Fitting a minibinder to translation initiation factor IF-3

A binder for this site on Chloroflexota translation initiation factor IF-3 faces two kinds of chemistry at once. Nonpolar side chains from a helix and the neighboring strands lie close to acidic and basic groups, so covering the oily surface risks cutting charges off from water.

The target sequence: MMKKPRGPIRPTARPLPVNRQIRAREVRVIAEDGEQLGTLLIAKALQVAQERELDLVMVSPNSVPPVCRLVDYGRFKYEQLKKDKKGRKAQKGLLREVRLRPKIEEHDLQDKIRKTRELLAEGNKVKITVRFRGREIVYPEFGWQVLKRVAEALKDDAVATSQPSKDARNIALTLAPLATTTTKKPQEANKNAETENSQGS

The starting binder, a helical protein of 81 residues: QPEWSLAEVKRRLRERIRRLRRKKRRGRISGSEEGWLASYKLILRWIETMDPTFRRWIRVMVQYALDMEEAERRRRRRRRQ

Predicted starting complex, target first:
């Protein structure tokens, strides 16, 4: 038999359609635990996903009907990112840090978000740190509000990676790039030795 | 440390909010606990209104918040000895 089932989702491909991005009228749905729910109208499949607090992800768009799985999409993307890192050589991206205050002004927050997005687009990981000073620690909700704003702005650019921190005066999240736009920053017009490498594969 | 499902996150938040509200009604809530209560209510509202694509971000935030408050509670208990 010549057909292999599709394996894990490819990390460098365009993101798979999720939830309302799915344009098929009917889909074959597989639950998170592997249970086959059969062919459902898209409206019903979305309802089932909502009831189970999962996302509907089209993992096989070329099937008739397309095949979808119920998964937590954020976790799914994160796990794919981890597998790519483990199987590859060191990435060229660096770990960069962007620091915020809990009561950052709106204009400054937008500047920090723009810088973060630029760093992510260059392939860097970015550690977002909200620093509390003195009495600010009594109002942790301001830090959480700032992180929510960052999350909303960067949801399509990054995945948050969890590292529970024991630092009581800082809240920090590390962001990894979600998809690489091949925009290289121009360092001096690319004057460096580029390629003693890419030899024939 | 196991990743919590969204349902487990909501359950833990609601339970913690319930306990803190009870303390507040009895006049026994500290200022630091009021700050955490405000934080938890804010985060729970986000879970209920935010786009599901934020789910991993929210879970990381909640787990971190609960761990920070628990660490603060342990430090207070230690100092009372």
């Amino acid at each position: 038999m010549m057909k292999k089932p599709r394996g894990p989702i490819r990390p460098t491909a365009r993101p798979l359609p999720v939830n309302r991005q799915i344009r098929a009228r009917e889909v074959r749905v597989i639950a998170e635990d592997g249970e086959q729910l059969g062919t459902l109208l898209i409206a019903k499949a979305l309802q089932v996903a909502q009831e189970r607090e999962l996302d509907l992800v089209m993992v096989s768009p070329n099937s008739v009907p397309p095949v979808c799985r119920l998964v937590d999409y954020g976790r799914f993307k994160y796990e794919q990112l981890k597998k790519d890192k483990k199987g590859r050589k060191a990435q060229k991206g660096l770990l960069r840090e962007v620091r915020l205050r809990p009561k950052i002004e709106e204009h400054d927050l937008q500047d920090k978000i723009r810088k973060t997005r630029e760093l992510l687009a260059e392939g860097n990981k970015v550690k977002i740190t909200v620093r509390f000073r003195g009495r600010e620690i009594v109002y942790p909700e301001f830090g959480w509000q700032v992180l929510k704003r960052v999350a909303e702005a960067l949801k399509d650019d990054a995945v948050a990676t969890s590292q529970p921190s024991k630092d009581a005066r800082n809240i920090a999240l590390t962001l990894a790039p979600l998809a690489t736009t091949t925009t290289k920053k121009p360092q001096e017009a690319n004057k460096n030795a580029e390629t003693e490498n890419s030899q024939g594969s | 440390q196991p990743e919590w499902s969204l349902a487990e996150v909501k359950r833990r938040l609601r339970e913690r909010i319930r306990r803190l509200r009870r303390k507040k009604r009895r006049g026994r809530i500290s200022g630091s606990e009021e700050g955490w209560l405000a934080s938890y209510k804010l985060i729970l509202r986000w879970i209920e209104t935010m786009d599901p694509t934020f789910r991993r971000w929210i879970r990381v935030m909640v787990q971190y918040a609960l761990d920070m408050e628990e660490a603060e509670r342990r430090r207070r208990r230690r100092r009372r000895q």

All structures and binding effects here are model predictions, and experiments might show something different. Each step applied mutations to the working design, the best binder so far, and was compared with it.

The first step, Y64F, was predicted to leave binding about the same. The binder's tyrosine had rested against target W144, S165 and I171 and hydrogen-bonded to the backbone of N170. Phenylalanine lost that bond but kept the packing and added Q163 and A172, perhaps an even trade. Y64 stayed.

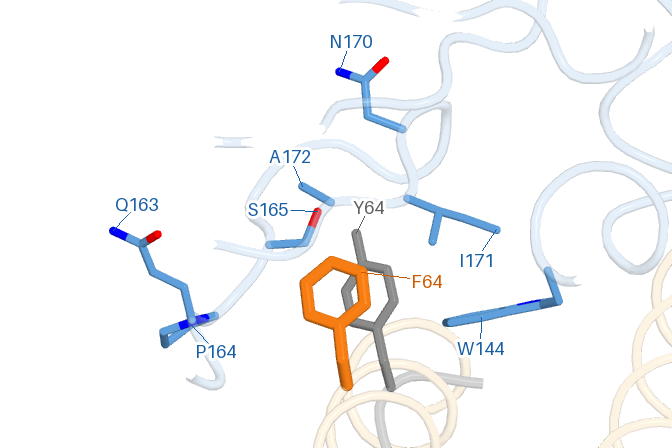
Y64F near target W144, S165, N170 and I171, with the old side chain in gray, the new one in orange and target residues in blue. Each close-up shows one of several predicted models, with close polar atoms joined by dashes; a bond that most other predictions lack is treated as absent in the text.

F54M was predicted to improve binding. Methionine, in the binder's third helix, met the same target residues as phenylalanine: A151, E152 and K155. Elsewhere, binder P52 gained target Y73 and binder Y64 gained Q163. A flexible chain may have settled against the target helix more easily than a rigid ring. F54M entered the working design.

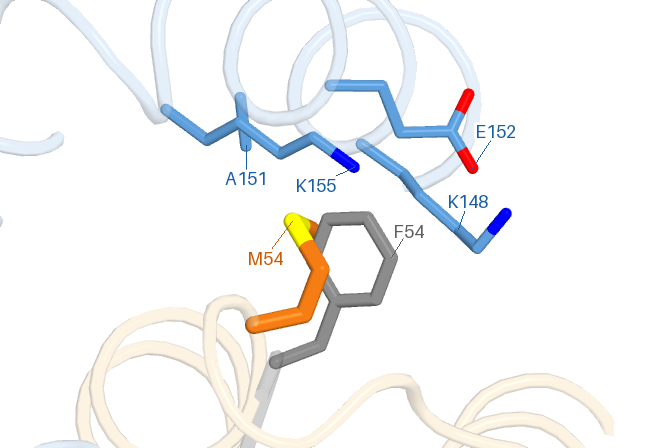
F54M beside target K148, A151, E152 and K155.

With E3R+L6I+M68E, predicted binding hardly moved. Binder position 3 lost its salt bridge to target R75, position 6 still only grazed E53, and glutamate at 68 kept A168 but let go of I171. The lost contacts may have been dispensable, or offset by new ones such as binder W36 on target I171. The set was not kept.

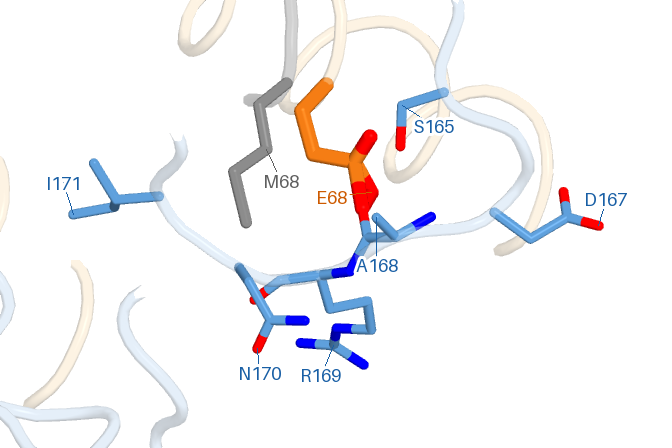
M68E near target S165, A168 and I171.

E3L+D51E+M61G was predicted to impair binding severely, and the model could not place the binder with confidence. Binder E3 and D51 had formed salt bridges with target R75 and K155, while M61 had lain against W144, L147 and L173. Glycine would strip away that nonpolar cover and could weaken the helix, a plausible but unisolated cause. All three were discarded.

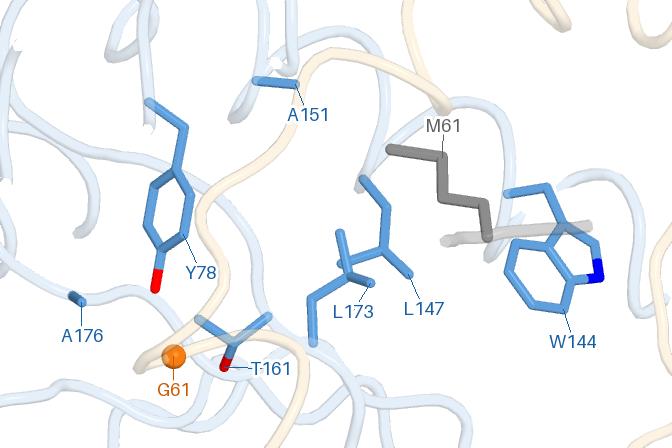
M61G laid onto the earlier design's pose, near target W144, L147 and L173.

T53W was also predicted to impair binding greatly. Like threonine, tryptophan touched target Y73, and it reached K155 too. However, binder D51 lost its salt bridge to that lysine, and binder M61 lost target L173. The large ring probably crowded the start of the third helix, and T53 was retained.

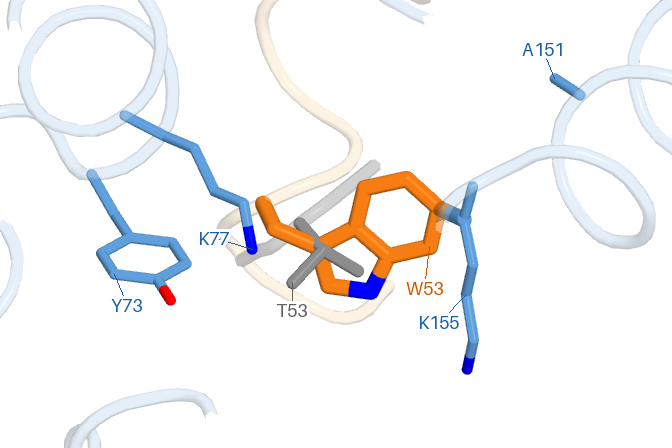
T53W with target Y73, K77, A151 and K155.

Next came W36Q+R59Q+A65G, which was predicted to impair binding. Binder W36 and A65 had both leaned on target W144, and neither replacement did. Glutamine at 59 gave up the salt bridge to target D72, though it also removed a positive charge near R75. Lost packing and lost charge pairing could both have contributed, and the mutations were dropped.

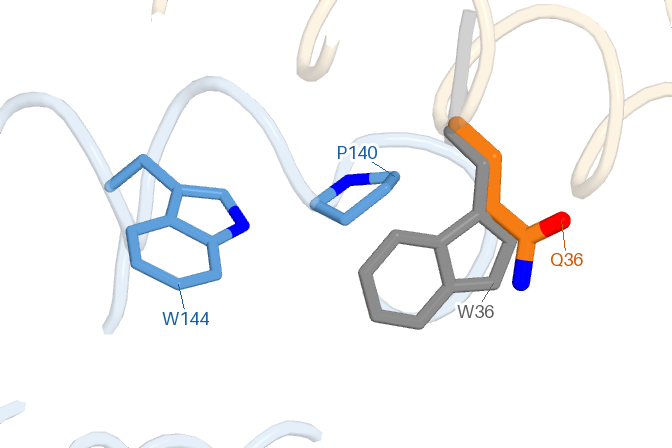
W36Q beside target P140 and W144.

G35L+R55K+A65E was predicted to impair binding and was set aside. Where glycine had made only glancing contact, leucine reached target F132, I137 and P140. But the pose shifted, lysine at 55 did not keep arginine's salt bridge to target D55, and glutamate at 65 left W144. The binder's second helix also lost its contacts with E141 through S39, so the new packing seems to have come at a cost.

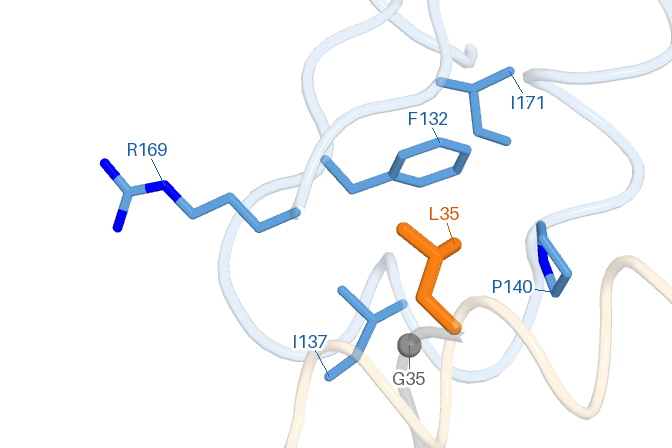
G35L near target F132, I137 and P140, with the old binder laid onto the new pose.

W57G was predicted to improve binding. The binder's tryptophan had covered a broad patch including target A151, A158, A160, L173 and L175, whereas glycine merely skimmed the strands. The binder shifted, bringing its L42 onto target W144 and its W46 onto L147, while giving up some contacts, including the D51 salt bridge. Despite its extensive packing, the ring may have held the binder out of a better position. W57G was carried forward.

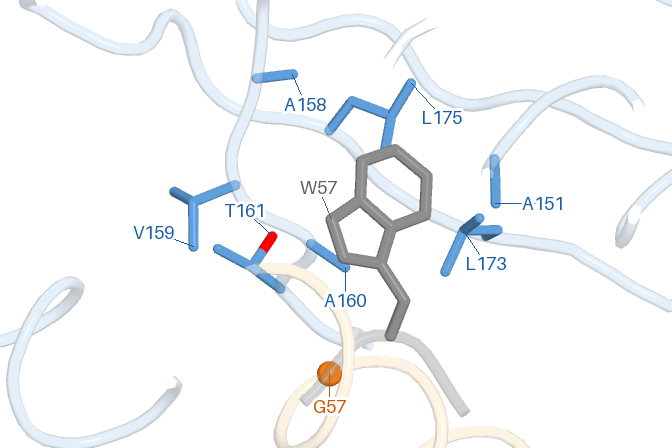
W57G over target A151, A158, A160, L173 and L175.

V60I+M61I+M68I was predicted to improve binding further. Binder position 60 eased away from target S162, position 61 kept W144 and L173 while losing L147 and A172, and position 68 moved from A168 to K166. These contacts offer no clear explanation for the gain, and no single isoleucine can take the credit. All three joined the working design.

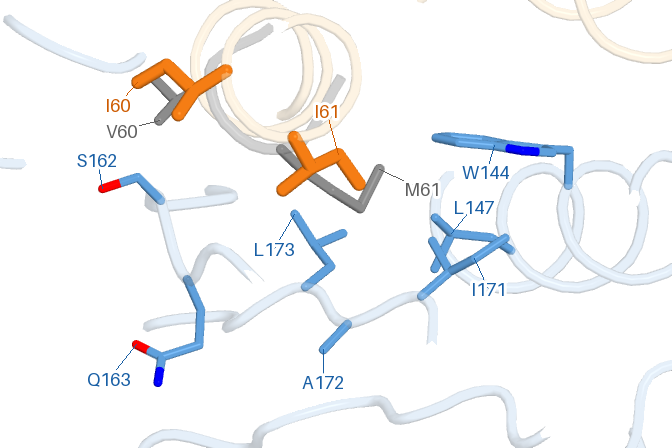
M61I and V60I near target W144, L147, S162 and L173.

For R56L+R59N+A65V, the model predicted greatly impaired binding. Leucine at 56 removed a like-charge pairing with target R75 and lay against G74 and Y78, which looked helpful on paper. Asparagine at 59 lost the salt bridge to target D72, and valine at 65, like alanine, only brushed W144. The broken bridge was one possible cause, and the set was rejected.

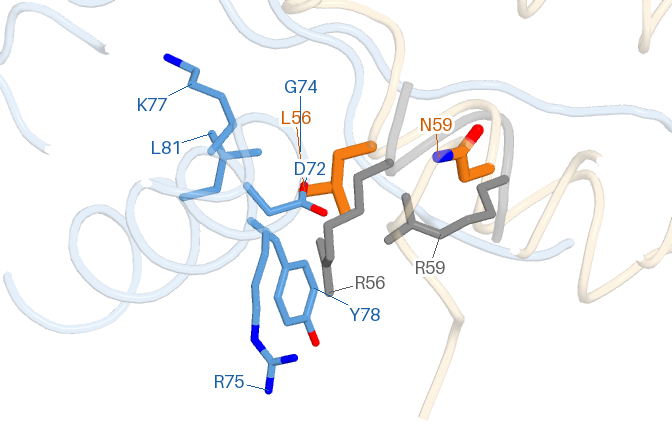
R56L and R59N near target D72, G74, R75 and Y78.

S32D+L42K+I68F was likewise predicted to impair binding sharply. Aspartate at 32 drew closer to target V138, and phenylalanine at 68 traded K166 for I137 and A168. Lysine at 42, however, had no lasting contact where leucine had covered target W144 and Q145. A charged side chain is probably a poor substitute beside that ring. None of the three was adopted.

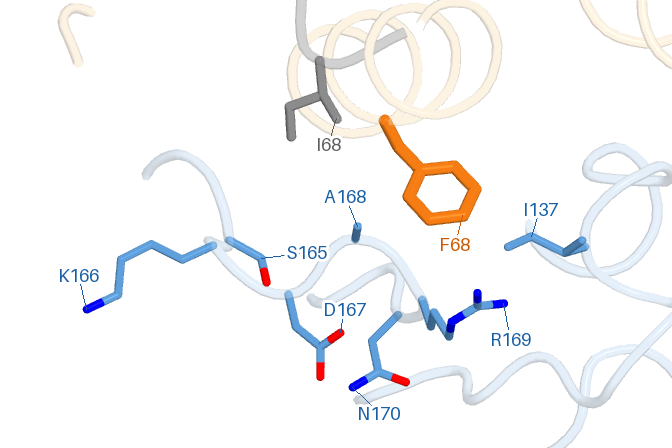
I68F near target I137, K166 and A168.

G31Y+W46R+G57E was predicted to impair binding severely, leaving no reliable pose. Binder G31 had sat lightly by target V138, W46 against L147, K148 and A151, and G57 over the strands. Putting charges on two largely nonpolar patches, one beside a target lysine, may have been too costly, though the effects could not be separated. The working design was unchanged.

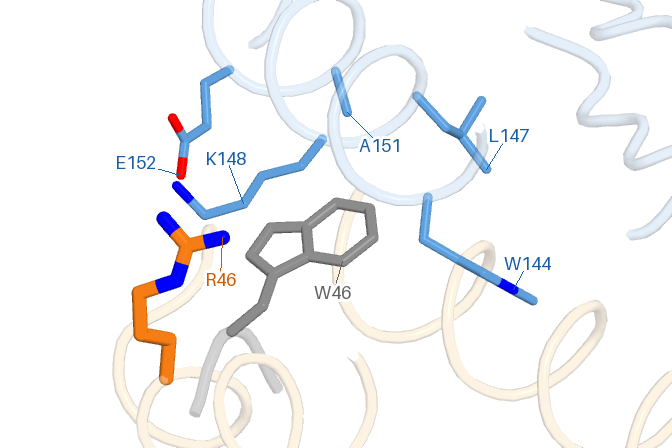
W46R laid onto the earlier design's pose, near target L147, K148 and A151.

G31E+W36Y+R45E was predicted to improve binding. In the binder's second helix, glutamate at 31 made firmer contact with target V138, tyrosine at 36 touched P140 more lightly than tryptophan had, and position 45 had no stable partner before or after. The contacts explain little here, though replacing glycine may have steadied the helix. The three mutations were kept together.

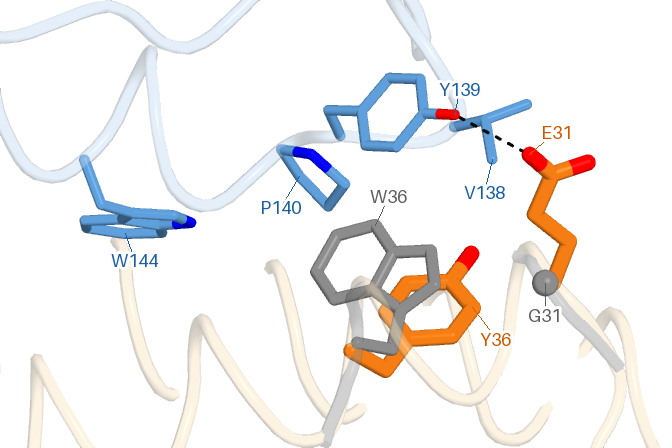
G31E and W36Y beside target V138, Y139, P140 and W144.

G57T was predicted to impair binding. Threonine only grazed target A151, A160 and L173, yet the pose shifted and binder L42 and I43 came off W144. Binder D51 regained its salt bridge to K155 and W46 returned to Q145, partly recalling the arrangement with tryptophan at 57. Even a modest side chain seemed to obstruct the preferred pose, so glycine stayed.

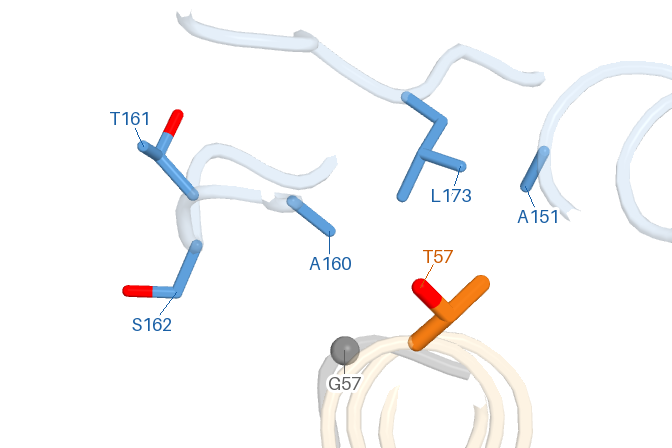
G57T near target A151, A160, S162 and L173.

M54R was predicted to impair binding drastically, with no dependable placement of the binder. By now its methionine lay against target A151, A158, A160 and L175, surface that W57 had once covered. Arginine would bring a charge into that nonpolar patch, which likely explains the loss. M54 remained.

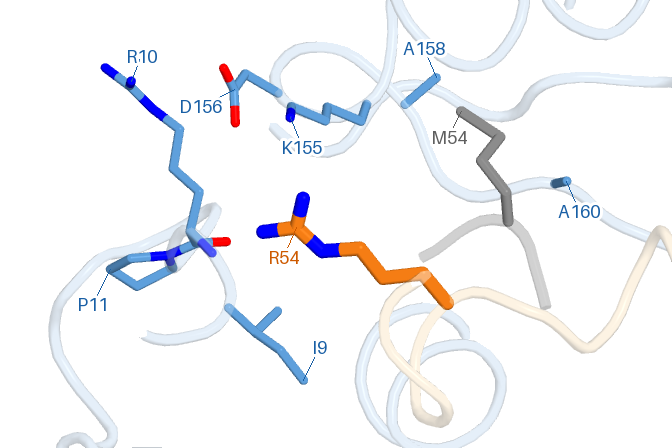
M54R laid onto the earlier design's pose, near target K155, A158 and A160.

T53N made little difference to predicted binding and was not taken up. Asparagine exchanged packing on target Y73 for V159, while preserving the hydrogen bond to the K155 backbone and the backbone-to-backbone bond with A160. Together with the tryptophan result, this suggested that a compact polar residue suited the position.

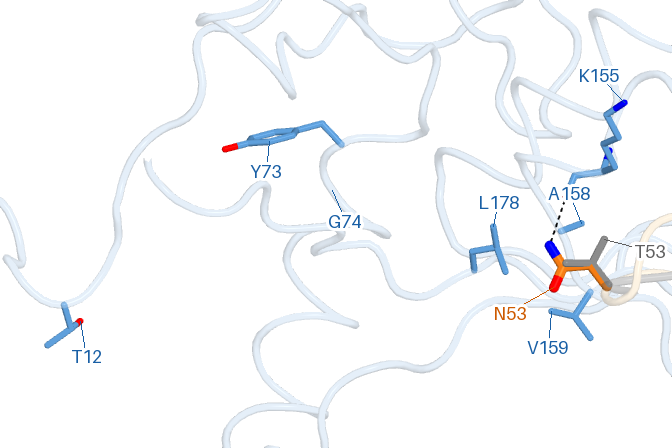
T53N among target Y73, K155, A158 and V159.

Y64Q left predicted binding essentially unchanged. The binder's tyrosine now only skirted target S165 and K166, and glutamine formed a hydrogen bond to the backbone of Q163. That bond may simply have replaced one with water. As with phenylalanine, the position appeared tolerant, and Y64 was kept.

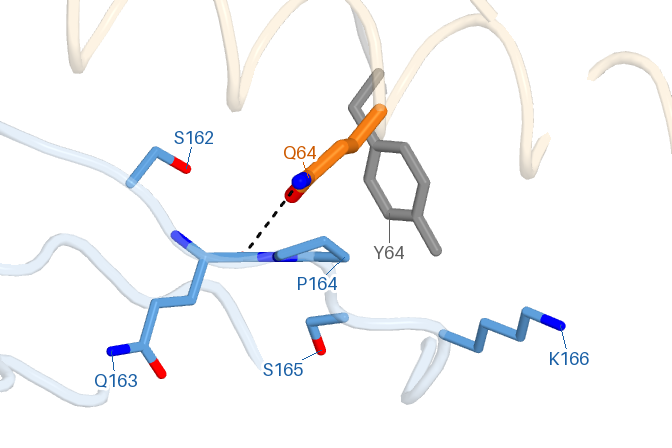
Y64Q beside target Q163, S165 and K166.

The best design overall carried G31E+W36Y+R45E+F54M+W57G+V60I+M61I+M68I. It was predicted to bind far better than the start, with a confidently modelled interface.

Its sequence: QPEWSLAEVKRRLRERIRRLRRKKRRGRISESEEGYLASYKLILEWIETMDPTMRRGIRIIVQYALDIEEAERRRRRRRRQ

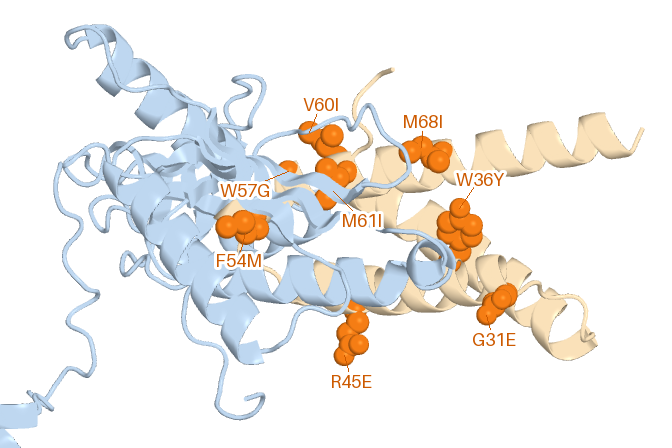
The final complex, with the target in pale blue, the binder in pale orange and side chains that differ from the start as orange spheres.

For this target, the predictions favor a nonpolar center with room for the binder to sit close. Binder L42, I43, I61 and V62 surrounded target W144, W46 lay on K148 and A151, and I58 and I61 covered L173. The clearest preferences, each tested alone, were flexible, nonpolar methionine at 54, glycine at 57 and a compact polar residue at 53. Around that center, binder R55 and R59 paired with target D55 and D72, and S39 hydrogen-bonded to the E141 backbone. Position 64 tolerated varied chemistry.

The predictions argue against bulk at binder position 53, even a threonine at 57, and arginine at 54. They also disfavor charges at 42 and 46, glycine at 61, and losing the arginines at 55 and 59, though those warnings are less certain because they came only from combined mutations.